# Mutating a nanobody against an ester cyclase

The target was an ester cyclase from Pseudomonadota.

Target sequence: MAGTNHDALSDFIEVVFNRGDTEAADGYFEPSLVDHAPWPDQPATVAGFKAGLAELRSSFPDLRMVLERTVVEGDLVVGHCTMSGTHLGEFMGAAPSGRTFSVEAIDIVRMRDGRIAEHWGVVDEAGIARQLGLSA

Starting nanobody (VHH), numbered sequentially along the chain: EVQLVESGGGQVETGGSLRLSCQASGSIFSNSVFAWFRQRPGKEREFVATIYLGDGSTTYGSSVKGRFTISRDNAKSTVYLQMNSLKPEDTAVYYCYAYVNEEPSWGQGTQVTVSS

A model of the two together, with the target as the first chain:
Amino acid sequence: MAGTNHDALSDFIEVVFNRGDTEAADGYFEPSLVDHAPWPDQPATVAGFKAGLAELRSSFPDLRMVLERTVVEGDLVVGHCTMSGTHLGEFMGAAPSGRTFSVEAIDIVRMRDGRIAEHWGVVDEAGIARQLGLSA
Amino acid sequence: EVQLVESGGGQVETGGSLRLSCQASGSIFSNSVFAWFRQRPGKEREFVATIYLGDGSTTYGSSVKGRFTISRDNAKSTVYLQMNSLKPEDTAVYYCYAYVNEEPSWGQGTQVTVSS
């Protein structure tokens, strides 16, 4: 159980985030996903997640998430991640700078029948902005 | 995995033109991103232009927009940077960047020198 839920999160990160296969995303989520931390300006749905990720990858085509460590407790999986990218498209109203970022993120998912049913998370957004020279 | 070789650098007078080429070896996919960066003397490496190989969409740095054009020839695995109306401040080492198969690659750089 614990290893299966870990593998599901790891697989999701590699296929969806790192390879950008947004069509595959539907297979990783429950259709009735409860997302407590949707992408900015996106609905808290699977469709909103896919749209937000596509937007983020348009800014950072080399977007990458590395799962550094995982804690599994029952049906919850907590992932400590490093997120990185190169500013090669418009982001937060700013033209590409060519700067890179590397920040930490924490994601918590509740798994049901091998799919993500619920999501919480934070990403160091201030760190991204600072590293790209967009704000203090 | 992907090797990048820049060419076409050299010396040119103010107002002149140069065309840089970036030849890629290895596997290249339609979802690949290519870019040009440059490093001017005493400055950090800065963004010049990006092209997405899938649909050919492009983005330019503000200091080069309207003067530089990035383009591609997917059959030859080559990306170009046409530089027109060159200025002394365009003097830099120009680097090709590619993101292919989830891995970034950098070329060795090619020197462009614009005399006043």

Every structure here, and every verdict on whether a mutation helped, hurt or left binding alone, was computed rather than measured.

## Trial 1: Y52W

Predicted affinity for the Y52W variant went up. The starting nanobody had no reliable placement on the target, whereas the mutant settled with W52, in CDR2, against target S58 and P61. The broad indole probably offered more surface to the proline ring than tyrosine could. This variant became the incumbent.

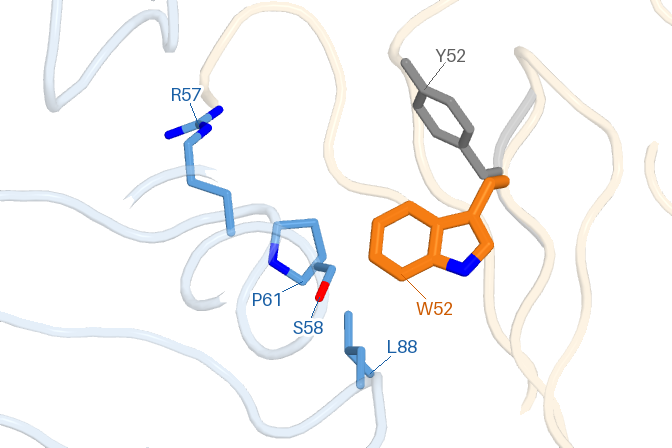
Y52W, with the old side chain in gray, the new one in orange, and target R57, S58, P61 and L88 in blue. These views use one predicted model apiece and draw its polar contacts as dashes; the text counts only contacts that most of the models share.

## Trial 2: Y97L and E102I

What happened to predicted binding with Y97L and E102I was that it fell sharply. In the incumbent's CDR3, Y97 hydrogen-bonded to target D62, while E102 formed salt bridges with target R19 and R64 but lay near the like-charged target E14. Neither replacement could keep those polar interactions, and the mutant could not be placed with confidence. Either mutation might have been responsible, and both were dropped.

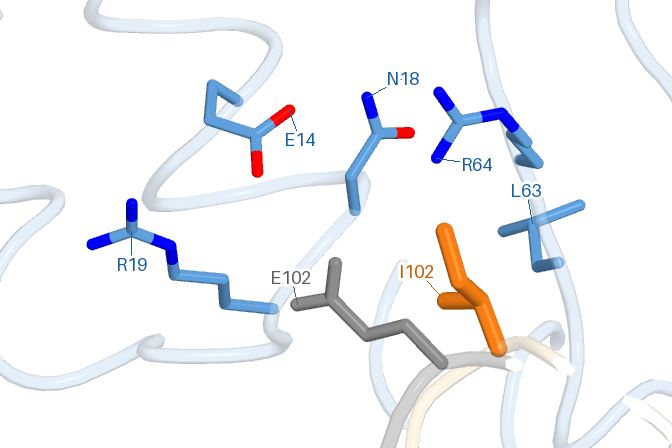
E102I, shown with target E14, N18, R19, L63 and R64.

## Trial 3: L53I and E102L

With L53I and E102L, the modelled association with the target seemed to improve. Binder position 53, in CDR2, made no consistent contact before or after. At binder position 102, leucine gave up the salt bridges, escaped the repulsion from target E14 and rested against target R19, whose long side chain offers some nonpolar surface. That trade was a plausible source of the gain, although neither mutation was tested alone. Both joined Y52W in the incumbent.

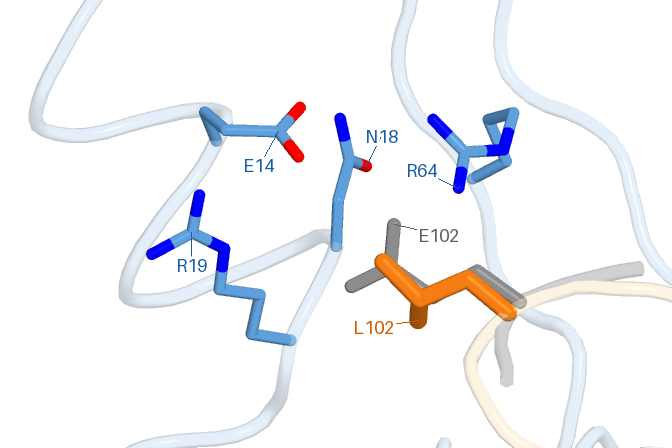
E102L, shown with target E14, N18, R19 and R64.

## Trial 4: Y99F

Predicted affinity for the Y99F variant stayed about the same. Binder Y99, in CDR3, lay against target P61 and D62, and phenylalanine did likewise. This suggested that the ring supplied the useful contact and the hydroxyl added little. The incumbent kept its tyrosine.

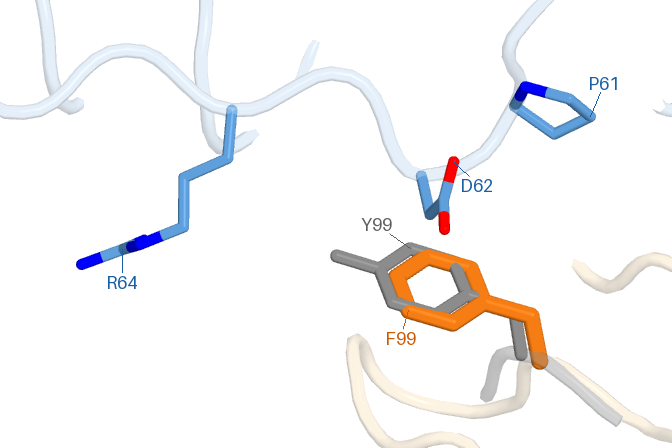
Y99F, shown with target P61, D62 and R64.

## Trial 5: Y99R

What Y99R did to computed binding was to lower it drastically. Arginine might have looked like a partner for target D62, but the old ring had covered both that residue and target P61, and without it the nanobody found no dependable pose. A flexible, charged chain was apparently a poor substitute for a flat aromatic face. The incumbent stood.

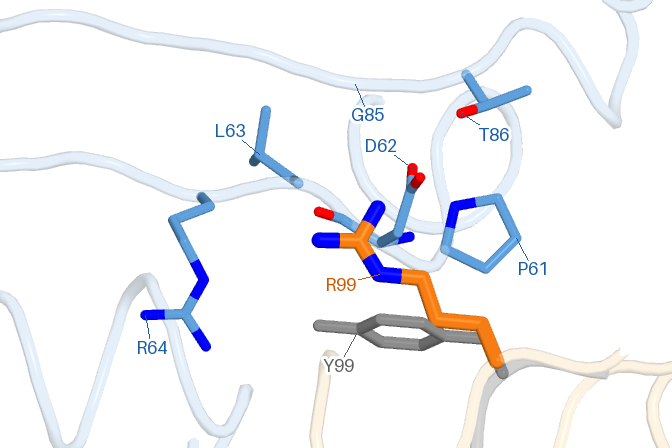
Y99R laid onto the earlier design's pose, with target P61, D62, L63, R64, G85 and T86.

## Trial 6: T59A

With T59A, the nanobody's predicted hold on the target appeared to strengthen. Threonine and alanine at this CDR2 position both touched target P96, and binder W52 picked up a contact with target S58 that the incumbent of the time lacked. Trimming a branched, polar side chain may have let the loop sit more comfortably. T59A was carried forward.

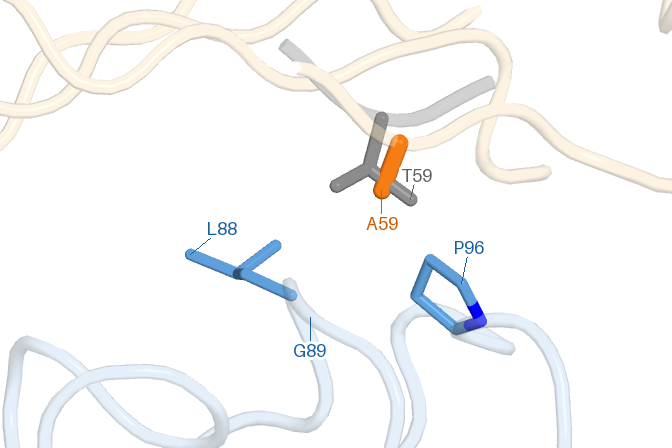
T59A, shown with target L88, G89 and P96.

## Trial 7: Y99K and L102G

Predicted affinity for the variant with Y99K and L102G went down steeply. Binder Y99 had rested on target P61 and D62, and binder L102 on target R19, but the mutant had no convincing bound arrangement. Lysine put a charge in place of the ring, as arginine had, while glycine removed a side chain and probably loosened CDR3. Their effects could not be separated, and neither was kept.

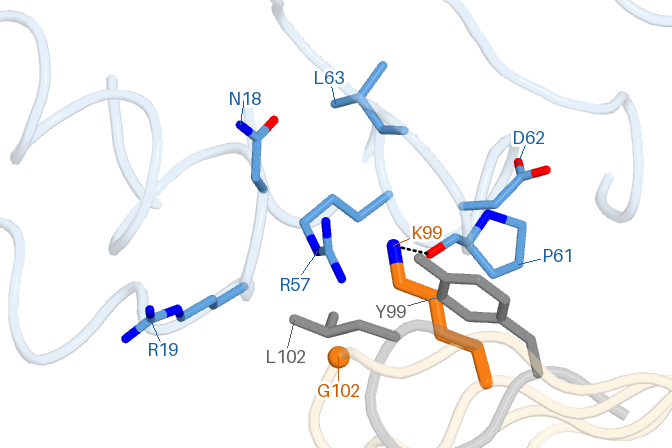
Y99K and L102G, shown with target N18, R19, R57, P61, D62 and L63.

## Trial 8: V33L

What happened to modelled binding with V33L was that it dropped a long way. Binder V33, in CDR1, sat against target P61, and with leucine there the placement of the nanobody became uncertain. Both residues are hydrophobic, so the likely problem was shape, with the longer leucine crowding a space that suited valine. The incumbent retained V33.

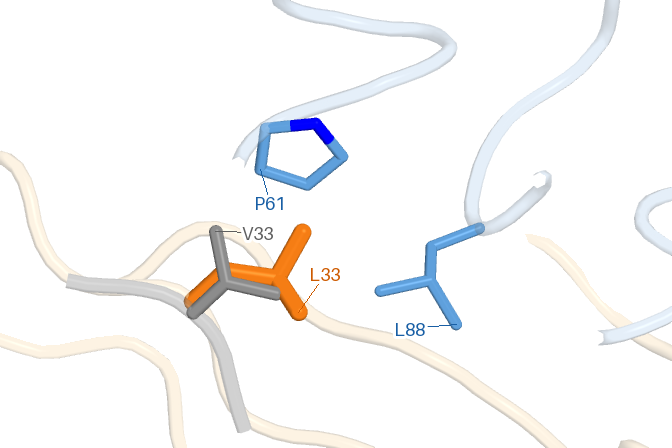
V33L, shown with target P61 and L88.

## Trial 9: Y97K

With Y97K, the computed association seemed to deteriorate badly. In this incumbent, binder Y97 leaned on target L88, whereas lysine found no lasting partner. Binder Y99 lost target P61 and met target L88 instead, and binder L102 gained target N18. These new contacts evidently did not make up for taking a ring away from a nonpolar leucine, and the mutation was discarded.

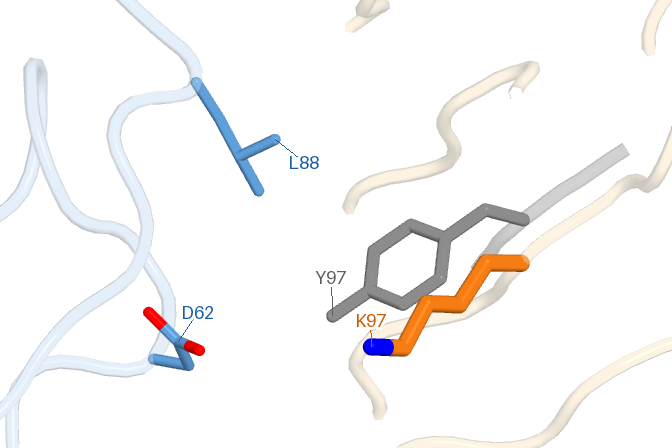
Y97K, shown with target D62 and L88.

## Trial 10: Y97F

Predicted affinity for the Y97F variant fell heavily. Only the hydroxyl was removed, yet a pose with binder Y97 against target L88 gave way to no trustworthy pose at all. The hydrogen bond to target D62 in an earlier incumbent hinted at a role for that hydroxyl, though the current packing contact did not explain the loss. The swap tolerated at binder position 99 was costly here, so Y97 stayed.

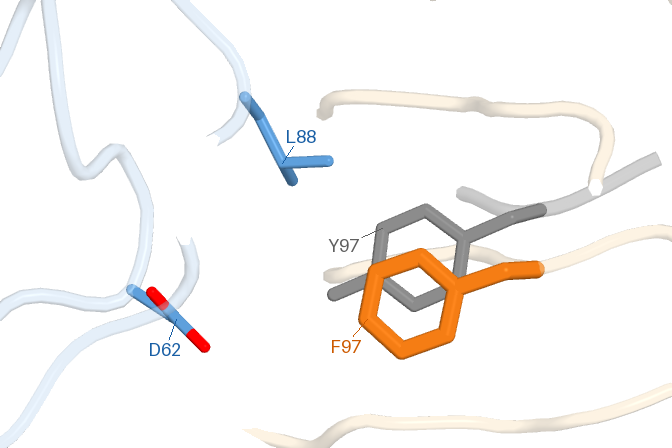
Y97F, shown with target D62 and L88.

## Trial 11: Y97R

What Y97R did to predicted binding was to weaken it greatly. Arginine lost the tyrosine's contact with target L88 and formed no stable salt bridge with target D62. Binder Y99 again picked up target L88. Length and hydrogen-bonding ability were apparently not enough to replace tyrosine, and the incumbent was unchanged.

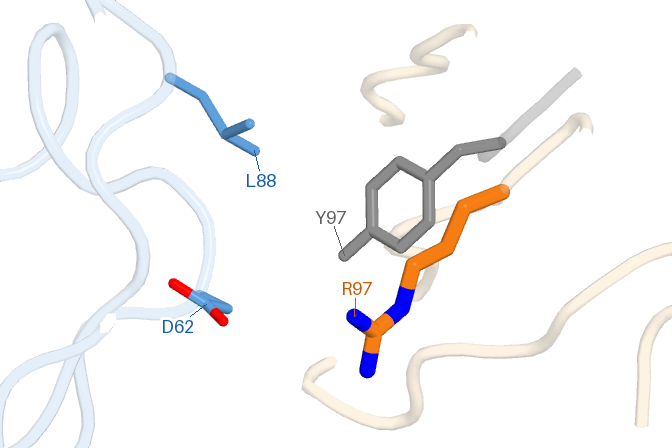
Y97R, shown with target D62 and L88.

## Trial 12: Y97I

With Y97I, the modelled association appeared to worsen, though less severely than with the other replacements at this position. Isoleucine failed to keep the contact with target L88. As with lysine, binder Y99 traded target P61 for L88, and binder L102 reached target N18. Hydrophobicity alone did not seem sufficient, and the incumbent remained.

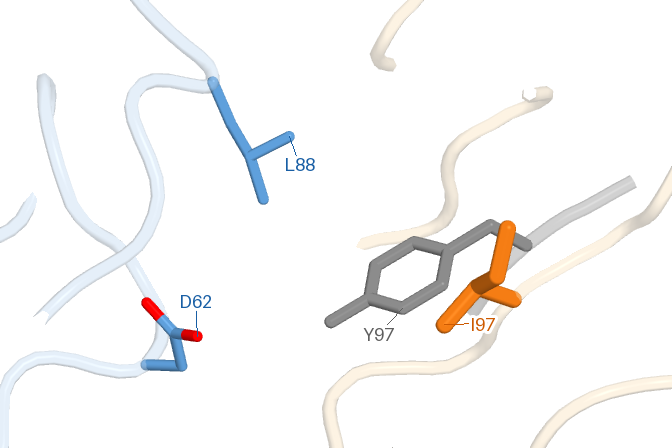
Y97I, shown with target D62 and L88.

## Trial 13: Y99R and L102P

Predicted affinity for the variant with Y99R and L102P went far down. The incumbent's contacts from Y99 to target P61 and D62, and from L102 to target R19, gave way to an unresolved binding mode. Y99R had been similarly damaging alone, so little could be learned about the proline, even though it restricts a loop's backbone. Neither mutation was retained.

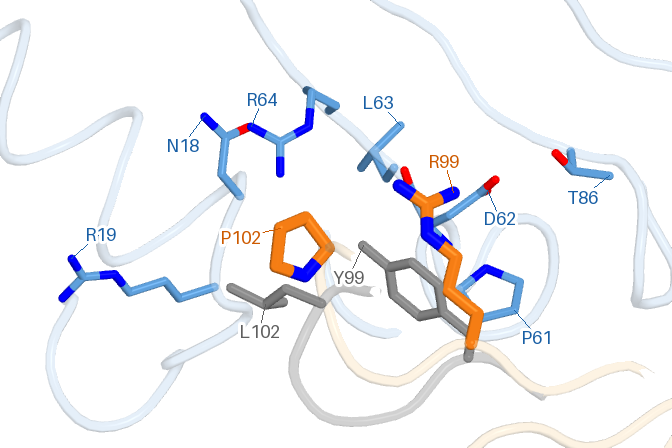
Y99R and L102P laid onto the earlier design's pose, with target residues including R19, P61 and D62.

## Trial 14: V33D

What happened to computed binding with V33D was that it plunged. Valine had given target P61 a nonpolar neighbour, and the aspartate variant had no well-defined position on the target. Aspartate is close to valine in size, so the probable cost was stripping water from a charge beside a hydrophobic patch. V33 was kept.

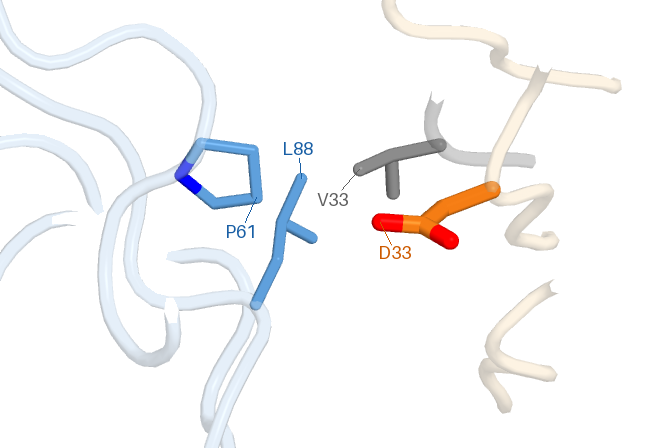
V33D, shown with target P61 and L88.

## Trial 15: V33I and Y97I

With V33I and Y97I, the predicted association seemed to deteriorate severely. Binder I33 touched target D62 and L88 as well as P61, but binder I97 lost target L88, and the pose shifted. Binder F37, W52 and Y99 gained contacts with target S97, D62 and T86, respectively. Meanwhile, binder F47 left target S97 and G98, and binder T50 lost its hydrogen bond to the backbone of target L88.

The pair fared worse than Y97I alone, suggesting that extra bulk at binder position 33 displaced the nanobody instead of improving its fit. The incumbent stood.

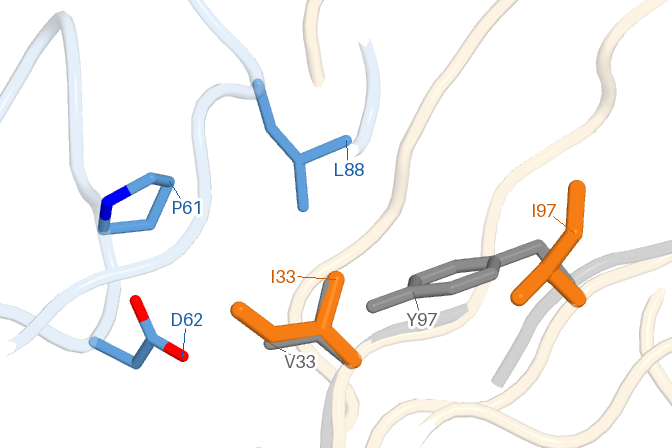
V33I and Y97I, with the old binder laid onto the new pose beside target P61, D62 and L88.

## Trial 16: W52Q and L102E

Predicted affinity for the variant with W52Q and L102E dropped sharply. Binder W52 had spread across target S58, L88 and G89, whereas glutamine only grazed target S58 and P61. Binder E102 still touched target R19 but brought a negative charge back near target E14, and the hydrogen bond from binder T50 to the target L88 backbone disappeared. Lost packing and renewed repulsion could both have contributed. Both mutations were dropped.

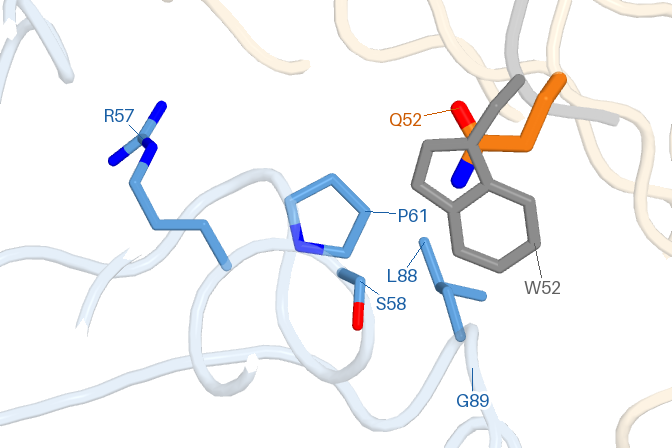
W52Q, shown with target R57, S58, P61, L88 and G89.

## Trial 17: S32A and A59F

What happened to predicted binding with S32A and A59F was that it went up. Binder position 32, in CDR1, had no persistent contact in either form. Binder F59 kept alanine's contact with target P96 and extended to target E90. Binder W52 replaced T50 as the hydrogen-bond partner of the target L88 backbone, while binder F37 lost its contact with that leucine.

A ring against a proline was an appealing explanation, but an indirect effect of S32A could not be excluded. Both mutations entered the incumbent.

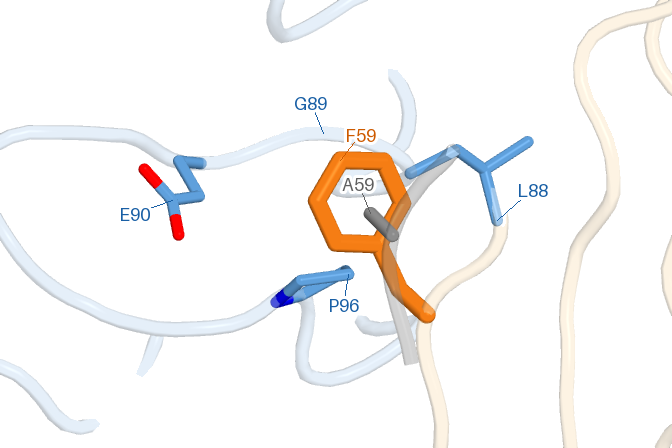
A59F, shown with target L88, G89, E90 and P96.

## Trial 18: F59T and Y99F

With F59T and Y99F, the modelled association seemed to weaken. Binder T59 kept target P96 but lost target E90. Binder T59 and T50 now hydrogen-bonded to the target L88 backbone in place of W52, and binder F37 returned to that leucine. Binder F99 preserved the contacts with target P61 and D62.

Since Y99F had been neutral in an earlier incumbent, F59T was the likelier cause, and the new hydrogen bonds apparently did not repay what was lost. Neither mutation was kept.

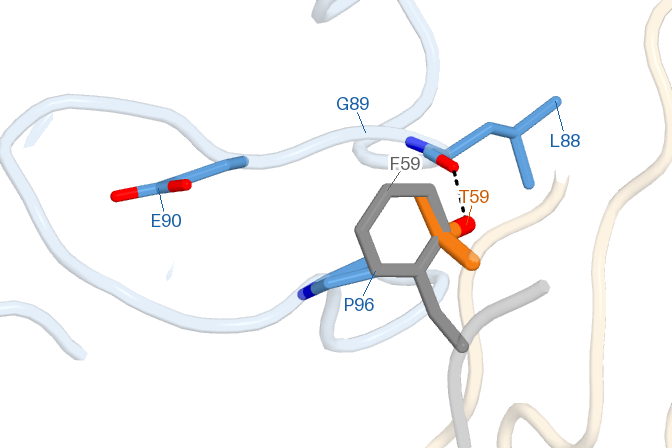
F59T, shown with target L88, G89, E90 and P96.

## The final design

The best design was the incumbent from trial 17, which differed from the start by S32A, Y52W, L53I, T59F and E102L. It had a confidently modelled interface and was predicted to bind far better than the starting nanobody.

Final sequence: EVQLVESGGGQVETGGSLRLSCQASGSIFSNAVFAWFRQRPGKEREFVATIWIGDGSTFYGSSVKGRFTISRDNAKSTVYLQMNSLKPEDTAVYYCYAYVNLEPSWGQGTQVTVSS

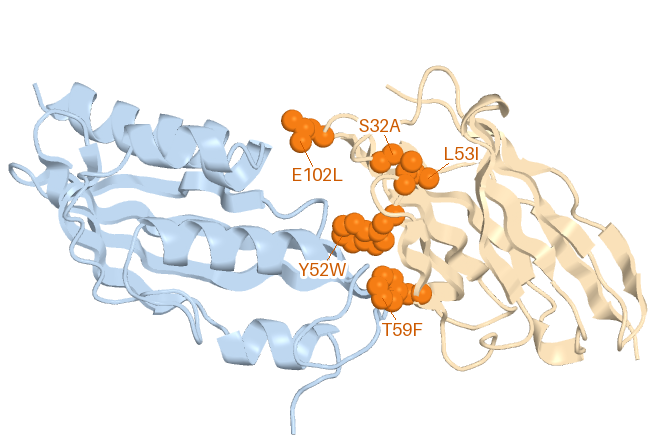
The whole final complex, with the target in pale blue, the binder in pale orange and the side chains that differ from the start as orange spheres.

## What this target wants from a binder

The predictions favored aromatic and nonpolar side chains over the target loops bearing P61, L88 and P96. In CDR2, that meant W52 against target S58, P61 and L88, with a hydrogen bond to the L88 backbone, and F59 against target E90 and P96. Alanine also beat threonine at binder position 59, so size alone was not the rule there. The binder's framework added F47 on target L88 and P96 to G98, and F37 on target G98, though neither was mutated.

Elsewhere on the binder, the predictions favored a compact valine at 33 beside target P61 and L88, tyrosine specifically at 97 beside target L88, and either tyrosine or phenylalanine at 99 over target P61 and D62. Leucine at binder position 102, against target R19, featured in the better designs, but it was never tested alone, and neither were binder A32 and I53.

The models argued against extra bulk or a negative charge at binder position 33, positive charges at 97 or 99 despite the nearby target D62, and removing the hydroxyl of Y97. They also gave no reward for new contacts that came at the expense of the established aromatic packing.